# Mutating a nanobody against an Hpt domain-containing protein

The target was an Hpt domain-containing protein from Eubacteriales.

Target sequence: MTLQECYEKLGGDYGAVSSRLPSEKFIQKYVLKFAEDKTMELLESSFEGGNFDEAFRAAHTIKGMCQNLSFARLEKSSSALTEALRGGRSPEAPELLQRVREDYELTADTIKEYKSGL

Starting nanobody, numbered sequentially along the chain: QVQLQESGGGSVQAGGSLKLSCAASGRISDIDAMGWFRQAPGQDREFVATIYDDDDTDYADSVKGRFTISRDNAKNTGYLQMNSLKPEDTAVYYCAAIPLFRAPSGSRLYYWGQGTQVTVSS

All structures and binding effects here were computed rather than measured, so however reasonable they look, they remain predictions.

## Variant 1: P99N

The binder's P99, in CDR3, had no steady contact with the target. With asparagine there, predicted affinity was higher, and this became the best design so far. N99 only grazed the target's N68, but the neighboring binder residue L100 gained packing against the target's L69. Removing proline's rigid ring may have let the loop settle more closely.

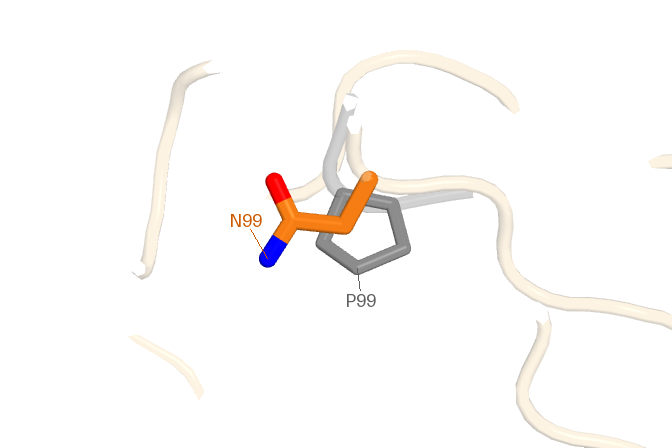
P99N, with the old side chain gray and the new one orange; target residues, blue in these close-ups, are too distant to be drawn here. The close-ups each come from a single predicted structure, whose polar contacts are dashed; the discussion ignores those that don't recur across predictions.

## Variant 2: D32I + T57A

The binder's D32, in CDR1, packed against the target's Y30 and hydrogen-bonded to it through its own backbone. T57, in CDR2, made a backbone hydrogen bond to the target's K25. The pair was expected to reduce affinity sharply and was dropped. A57 kept its bond, whereas I32 retained only the packing, and the binder's F101 lost the target's L69. The missing hydrogen bond may have mattered, but neither mutation was tested alone.

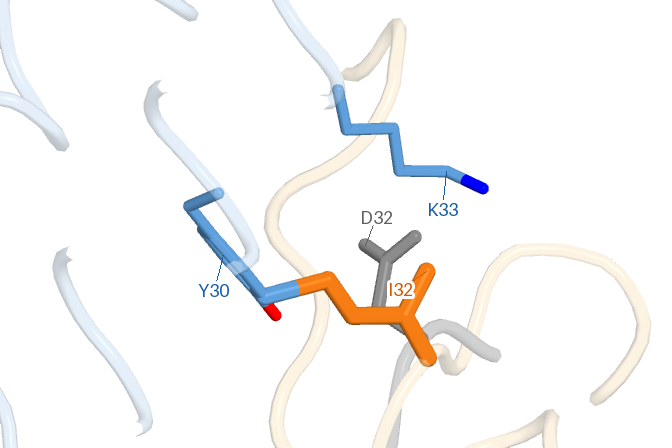
D32I beside the target's Y30 and K33.

## Variant 3: D32Y + T57R

The same two binder residues, contacting the target's Y30 and K25, became tyrosine and arginine. Predicted affinity was lower, so neither mutation was kept. Y32 spread over the target's F26, Y30 and K33 but lacked the backbone bond, while R57 kept its own. The binder's R102 gained a salt bridge to the target's D37, and its D53 lost one to K33. The added contacts apparently did not repay those they disturbed.

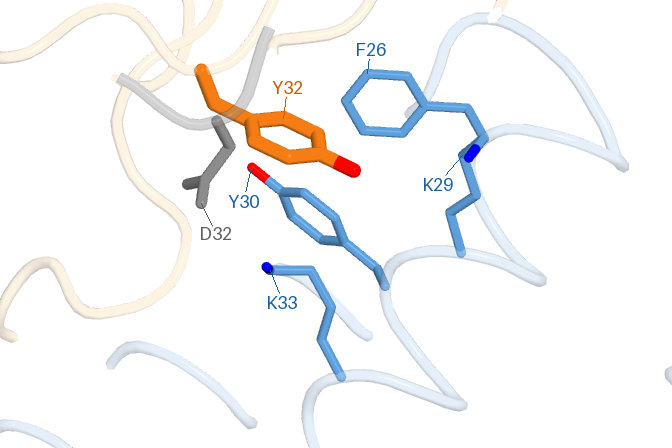
D32Y with the target's F26, K29, Y30 and K33.

## Variant 4: A33I + D58N

In CDR1, the binder's A33 rested on the target's F26. In CDR2, D58 hydrogen-bonded to the target's S23 and packed against K25. This combination was predicted to be severely damaging and was discarded. No reliable binding pose emerged, so there were no new contacts to interpret. Isoleucine may have crowded F26, or losing a negative charge near K25 may have contributed.

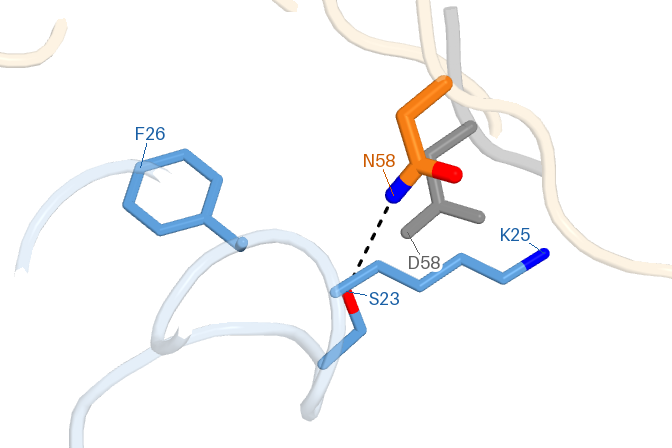
D58N near the target's S23, K25 and F26.

## Variant 5: Y52F

The binder's Y52, in CDR2, lay against the target's F26, K29 and Y30 and hydrogen-bonded to the backbone of F26. Removing its hydroxyl was predicted to be harmless but no improvement, and tyrosine stayed. F52 preserved the packing without the hydrogen bond, which suggests that the bond contributed little overall.

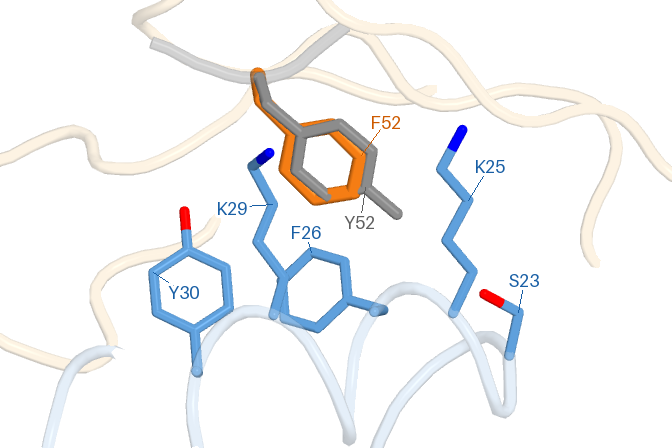
Y52F among the target's S23, K25, F26, K29 and Y30.

## Variant 6: F101A

The binder's F101, in CDR3, packed into a largely hydrophobic patch formed by the target's Y30, K33, F34, M65 and L69. Cutting it back to alanine was predicted to be harmful, and phenylalanine was retained. A101 reached only Y30, and the binder's L100 and L109 also lost some packing. New polar contacts from the binder's R102 to the target's D37 and T39 apparently could not make up for leaving the patch unfilled.

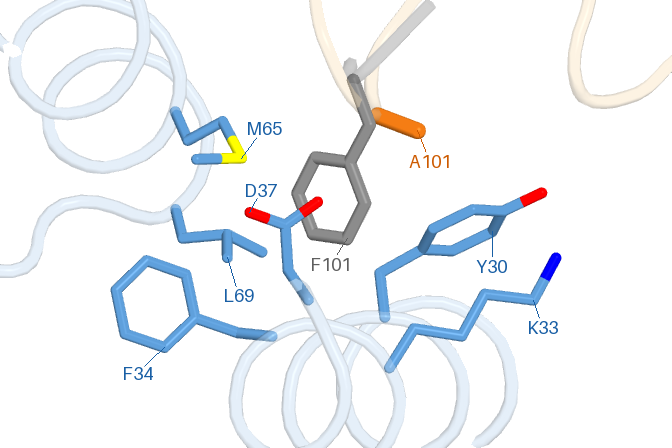
F101A with the target's Y30, K33, F34, D37, M65 and L69.

## Variant 7: D53E + D56Y

Both CDR2 aspartates formed salt bridges with target lysines, D53 with K33 and D56 with K25 and K29. Predicted affinity fell, and the variant was set aside. E53 kept its bridge, but Y56 made no steady contact. The binder's T57 also lost its bond to the target's K25, which now lay near the like-charged K64 of the binder. Removing an acid from between two lysines was the likelier cause.

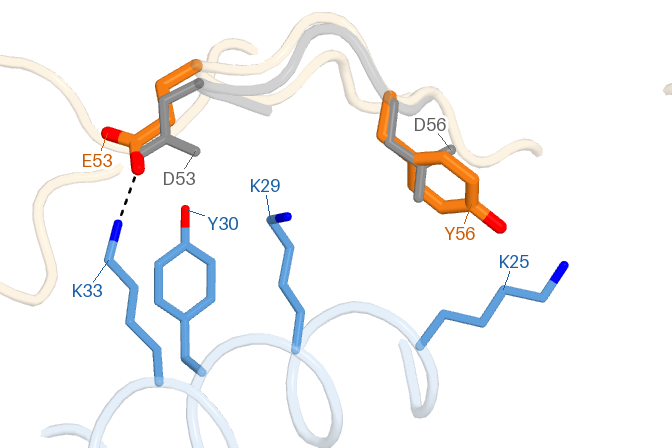
D53E + D56Y facing the target's K25, K29, Y30 and K33.

## Variant 8: T57W + F101V

The binder's T57 held the target's K25 through its backbone, while F101 filled the patch around the target's F34 and M65. These mutations were expected to reduce affinity and were not carried forward. W57 preserved the backbone bond, but V101 touched only the target's Y30. As with alanine, the side chain seemed too short, although tryptophan may have shared the cost.

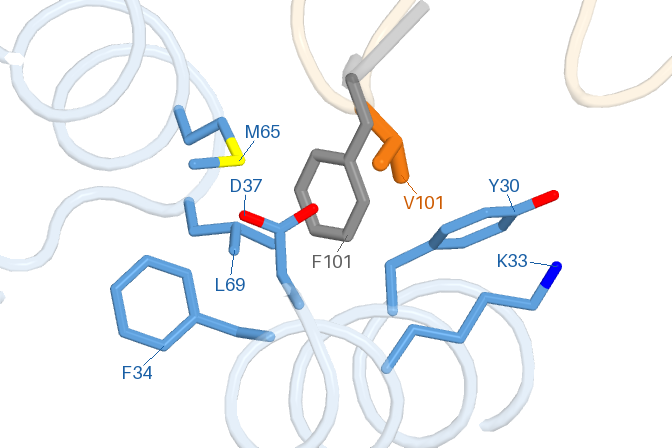
F101V with the target's Y30, K33, F34, D37, M65 and L69.

## Variant 9: Y52S + L100V

The binder's Y52 covered the target's F26, K29 and Y30. L100, in CDR3, packed against the target's L21, F26, Y30, N68 and L69, with a backbone hydrogen bond to N68. Shrinking both was predicted to be advantageous, giving a new best design so far.

S52 packed only against K29. V100 gave up packing on L21 and N68 but kept the rest, including the hydrogen bond. The binder's F47 and T50 gained the target's S23 and P22, respectively, while D53 lost its salt bridge. Smaller side chains may have let the surfaces seat differently, though this variant could not apportion the credit.

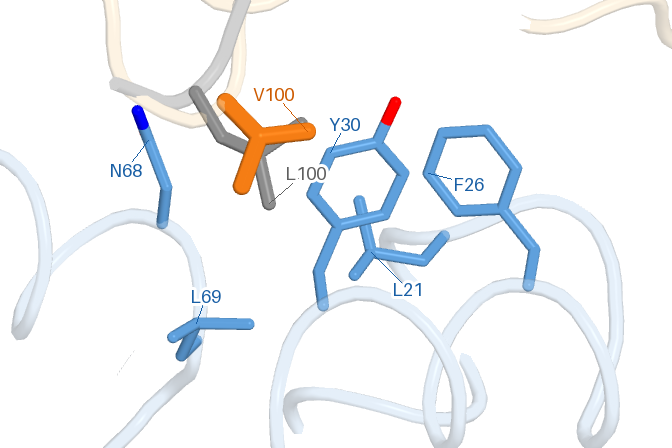
L100V among the target's L21, F26, Y30, N68 and L69.

## Variant 10: I98F + V100L

In CDR3, the binder's I98 touched the target's F26, and V100 packed against F26, Y30 and L69. Predicted affinity was lower with the larger pair, so I98 and V100 remained. F98 added the target's P22, and L100 reached L21 but lost L69. The extra bulk around F26 may have spoiled the fit.

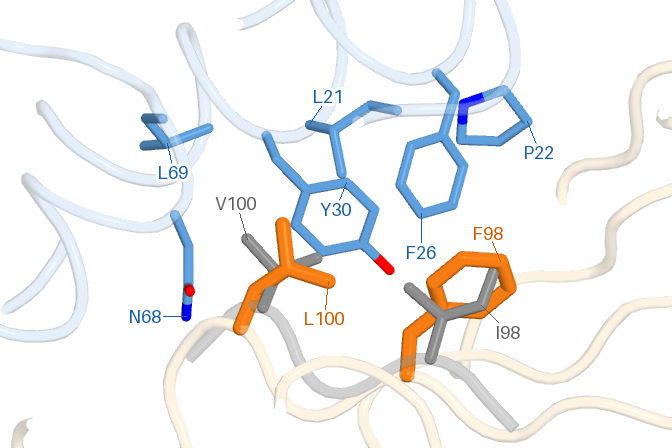
I98F + V100L with the target's L21, P22, F26, Y30, N68 and L69.

## Variant 11: A103V

The binder's A103, in CDR3, just brushed the target's G64. Valine was predicted to be tolerated, with essentially unchanged affinity, and was not adopted. V103 made no steady contact, so its added hydrophobic surface probably had nothing to bury itself against.

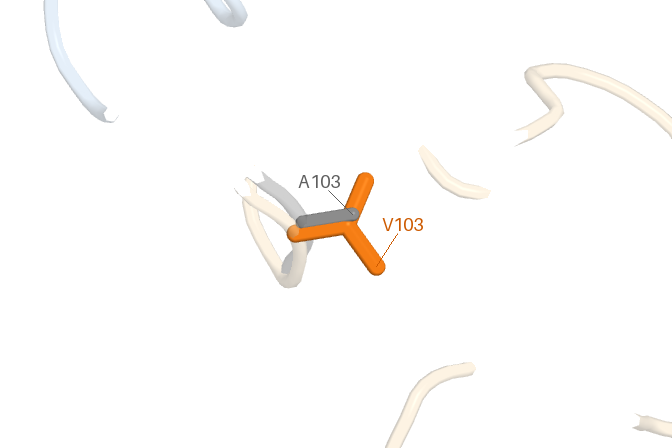
A103V, with no target residue near enough to be drawn.

## Variant 12: F101L + P104D

The binder's F101 contacted the target's Y30, K33, F34, M65 and L69, while P104, further along CDR3, had no steady partner. Together the mutations were expected to enhance affinity, and the variant became the best design so far. L101 kept all of the patch except L69. D104 made no steady contact, but the binder's A103 now packed against the target's G64 and M65. Leucine's shape, the removal of a proline, or both may have helped the loop settle.

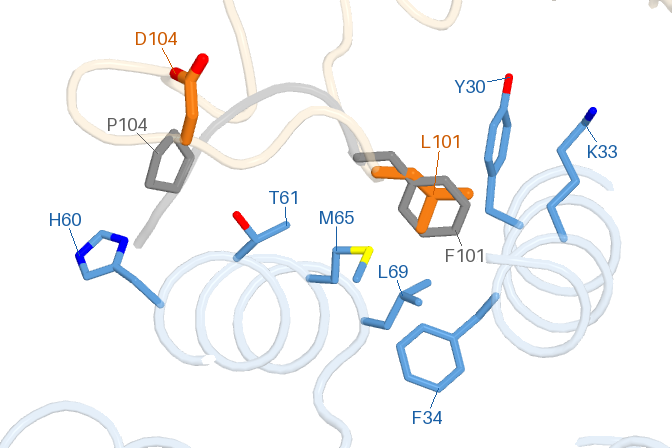
F101L + P104D with the target's Y30, K33, F34, H60, T61, M65 and L69.

## Variant 13: S52K + Y110Q

The binder's S52 packed against the target's K29 and by now also hydrogen-bonded to Y30. Y110, in CDR3, bonded to the backbone of the target's R20. Predicted affinity was much lower, and both mutations were rejected. Q110 kept the bond, while K52 packed against the target's F26, K29 and Y30 without a hydrogen bond. A positive charge beside K29 was plausibly unfavorable, though losing the ring at binder position 110 could also have mattered.

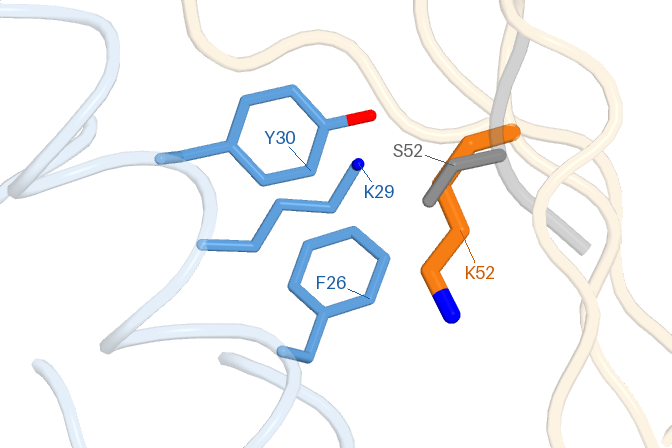
S52K against the target's F26, K29 and Y30.

## Variant 14: T50I + L101I

The binder's T50, in CDR2, touched the target's P22 and F26, and L101 touched Y30, K33, F34 and M65. The two isoleucines were predicted to be harmful and were not kept. I101 had the same partners as leucine, but I50 lost P22. The binder's F47, S52 and A103 also lost contacts, suggesting that one or both new shapes shifted the wider interface.

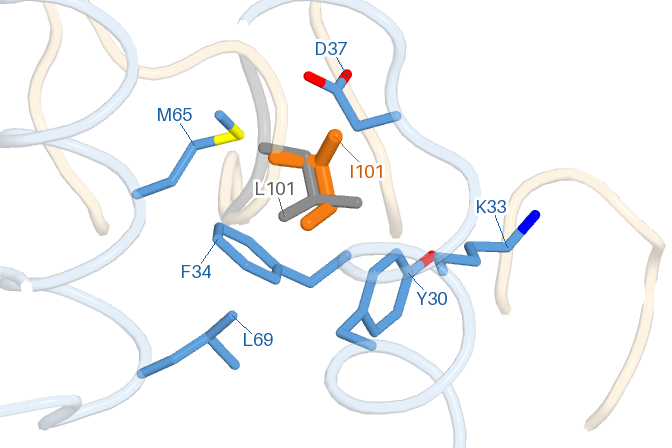
L101I with the target's Y30, K33, F34, D37, M65 and L69.

## Variant 15: D58L + A103N

The binder's D58 contacted the target's S23 and K25, and A103 lay on G64 and M65. Predicted affinity hardly moved, leaving the best design so far unchanged. L58 traded the hydrogen bond to S23 for packing on the target's F26, and N103 kept only G64. The binder's D56 and T57 lost their bonds to K25. New packing may have offset these losses, but the contacts did not fully explain the result.

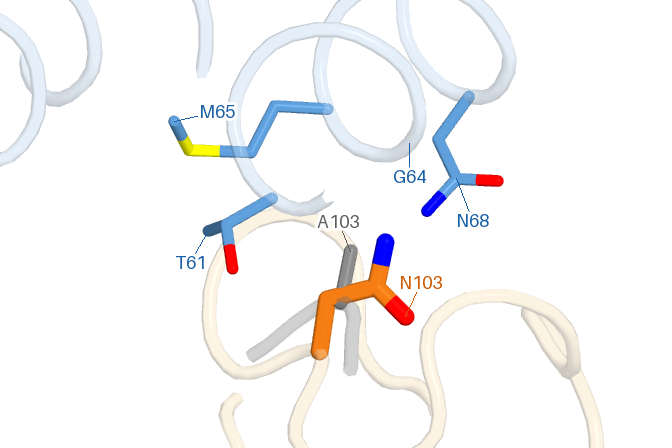
A103N near the target's T61, G64, M65 and N68.

## Variant 16: D53W + L109W

The binder's D53 only skimmed the target's Y30 and K33, while L109, in CDR3, packed against R20, L21 and N68. Two tryptophans were predicted to be strongly damaging, and the variant was abandoned. W53 packed against K33, W109 lost L21, and the binder's D56 lost its salt bridge to the target's K25. Either large ring may have fitted poorly, though the modest contact changes did not account for so large a drop.

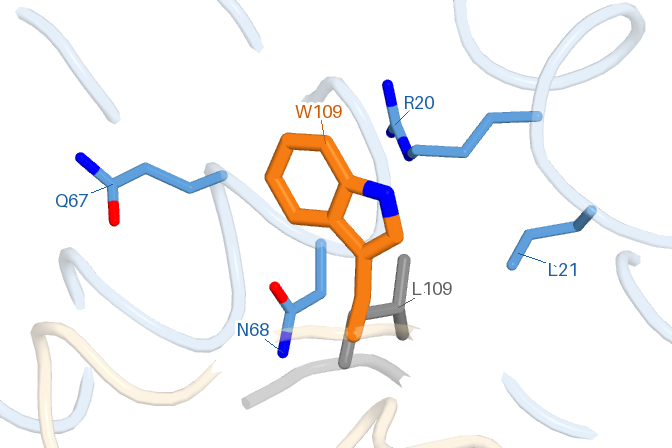
L109W beside the target's R20, L21, Q67 and N68.

## Variant 17: D53E

The binder's D53, still at the fringe of the target's Y30 and K33, was lengthened to glutamate. The change was predicted to be neutral, and aspartate stayed. E53 formed a salt bridge with K33, but exposed charge pairs often gain little because water competes for both partners. This pointed further toward D56Y as the problem in variant 7, although the background differed.

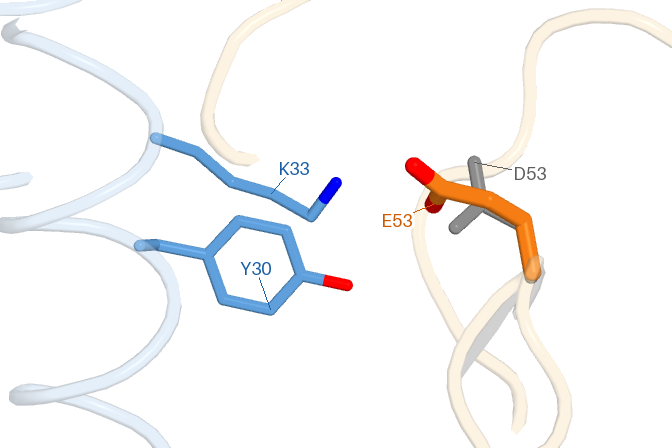
D53E near the target's Y30 and K33.

## Variant 18: V100L

The binder's V100 packed against the target's F26, Y30 and L69 and made a backbone bond to N68. Restoring leucine alone was expected to reduce affinity, so valine was kept. L100 retained those contacts and added the target's L21, but the binder's A103 lost G64 and M65. The longer side chain probably displaced part of the loop, supporting a role for valine in the gain from variant 9.

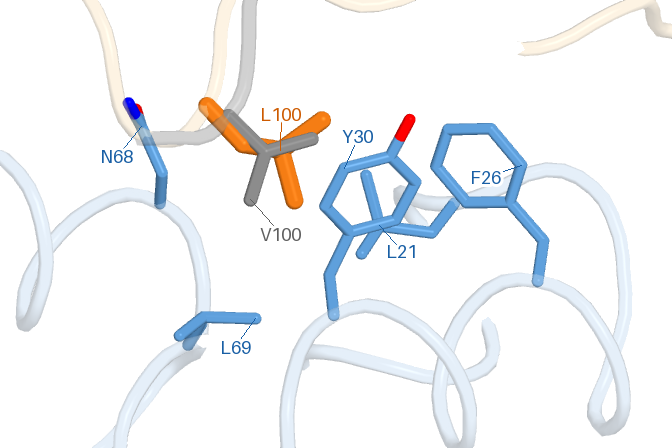
V100L among the target's L21, F26, Y30, N68 and L69.

## What the predictions favor

The best design overall was variant 12, carrying Y52S + P99N + L100V + F101L + P104D. Its interface was modelled with confidence, and its predicted affinity was much higher than that of the starting nanobody.

Final sequence: QVQLQESGGGSVQAGGSLKLSCAASGRISDIDAMGWFRQAPGQDREFVATISDDDDTDYADSVKGRFTISRDNAKNTGYLQMNSLKPEDTAVYYCAAINVLRADSGSRLYYWGQGTQVTVSS

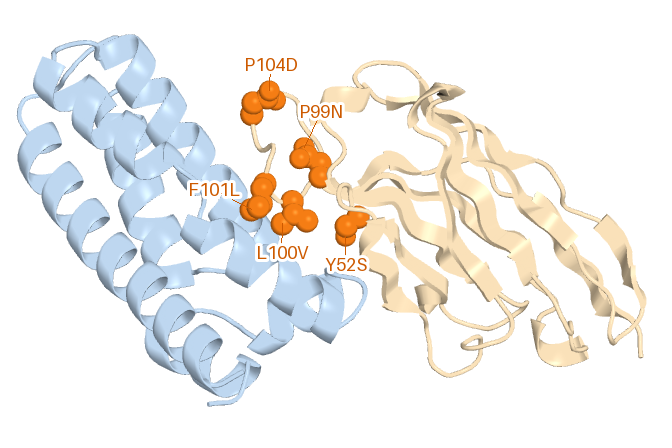
The final complex, with the target pale blue, the binder pale orange and side chains that differ from the start shown as orange spheres.

The predictions favored well-fitted hydrophobic side chains on the target's helices. At binder position 100, valine suited the target's F26, Y30 and L69 better than leucine. Position 101 needed enough reach to meet the target's F34 and M65, which leucine and phenylalanine supplied and alanine and valine did not. The binder's A33, T50 and I98 surrounded the target's F26, framework residues F37 and F47 covered P22, and L109 lay against R20, L21 and N68. Asparagine was preferred to proline at binder position 99.

Around this core, the favored design placed the acidic D54, D56 and D58 near the target's K25 and K29, with a small polar serine at position 52. Backbone hydrogen bonds ran from binder positions 32 and 57 to the target's Y30 and K25, and from 99 and 100 to N68.

The predictions argued against shortening position 101 too far or lengthening position 100. Less certainly, because these mutations came in pairs, they also argued against replacing the binder's D32 or D56, putting lysine at 52, and adding bulk at 33, 50, 98 or 109.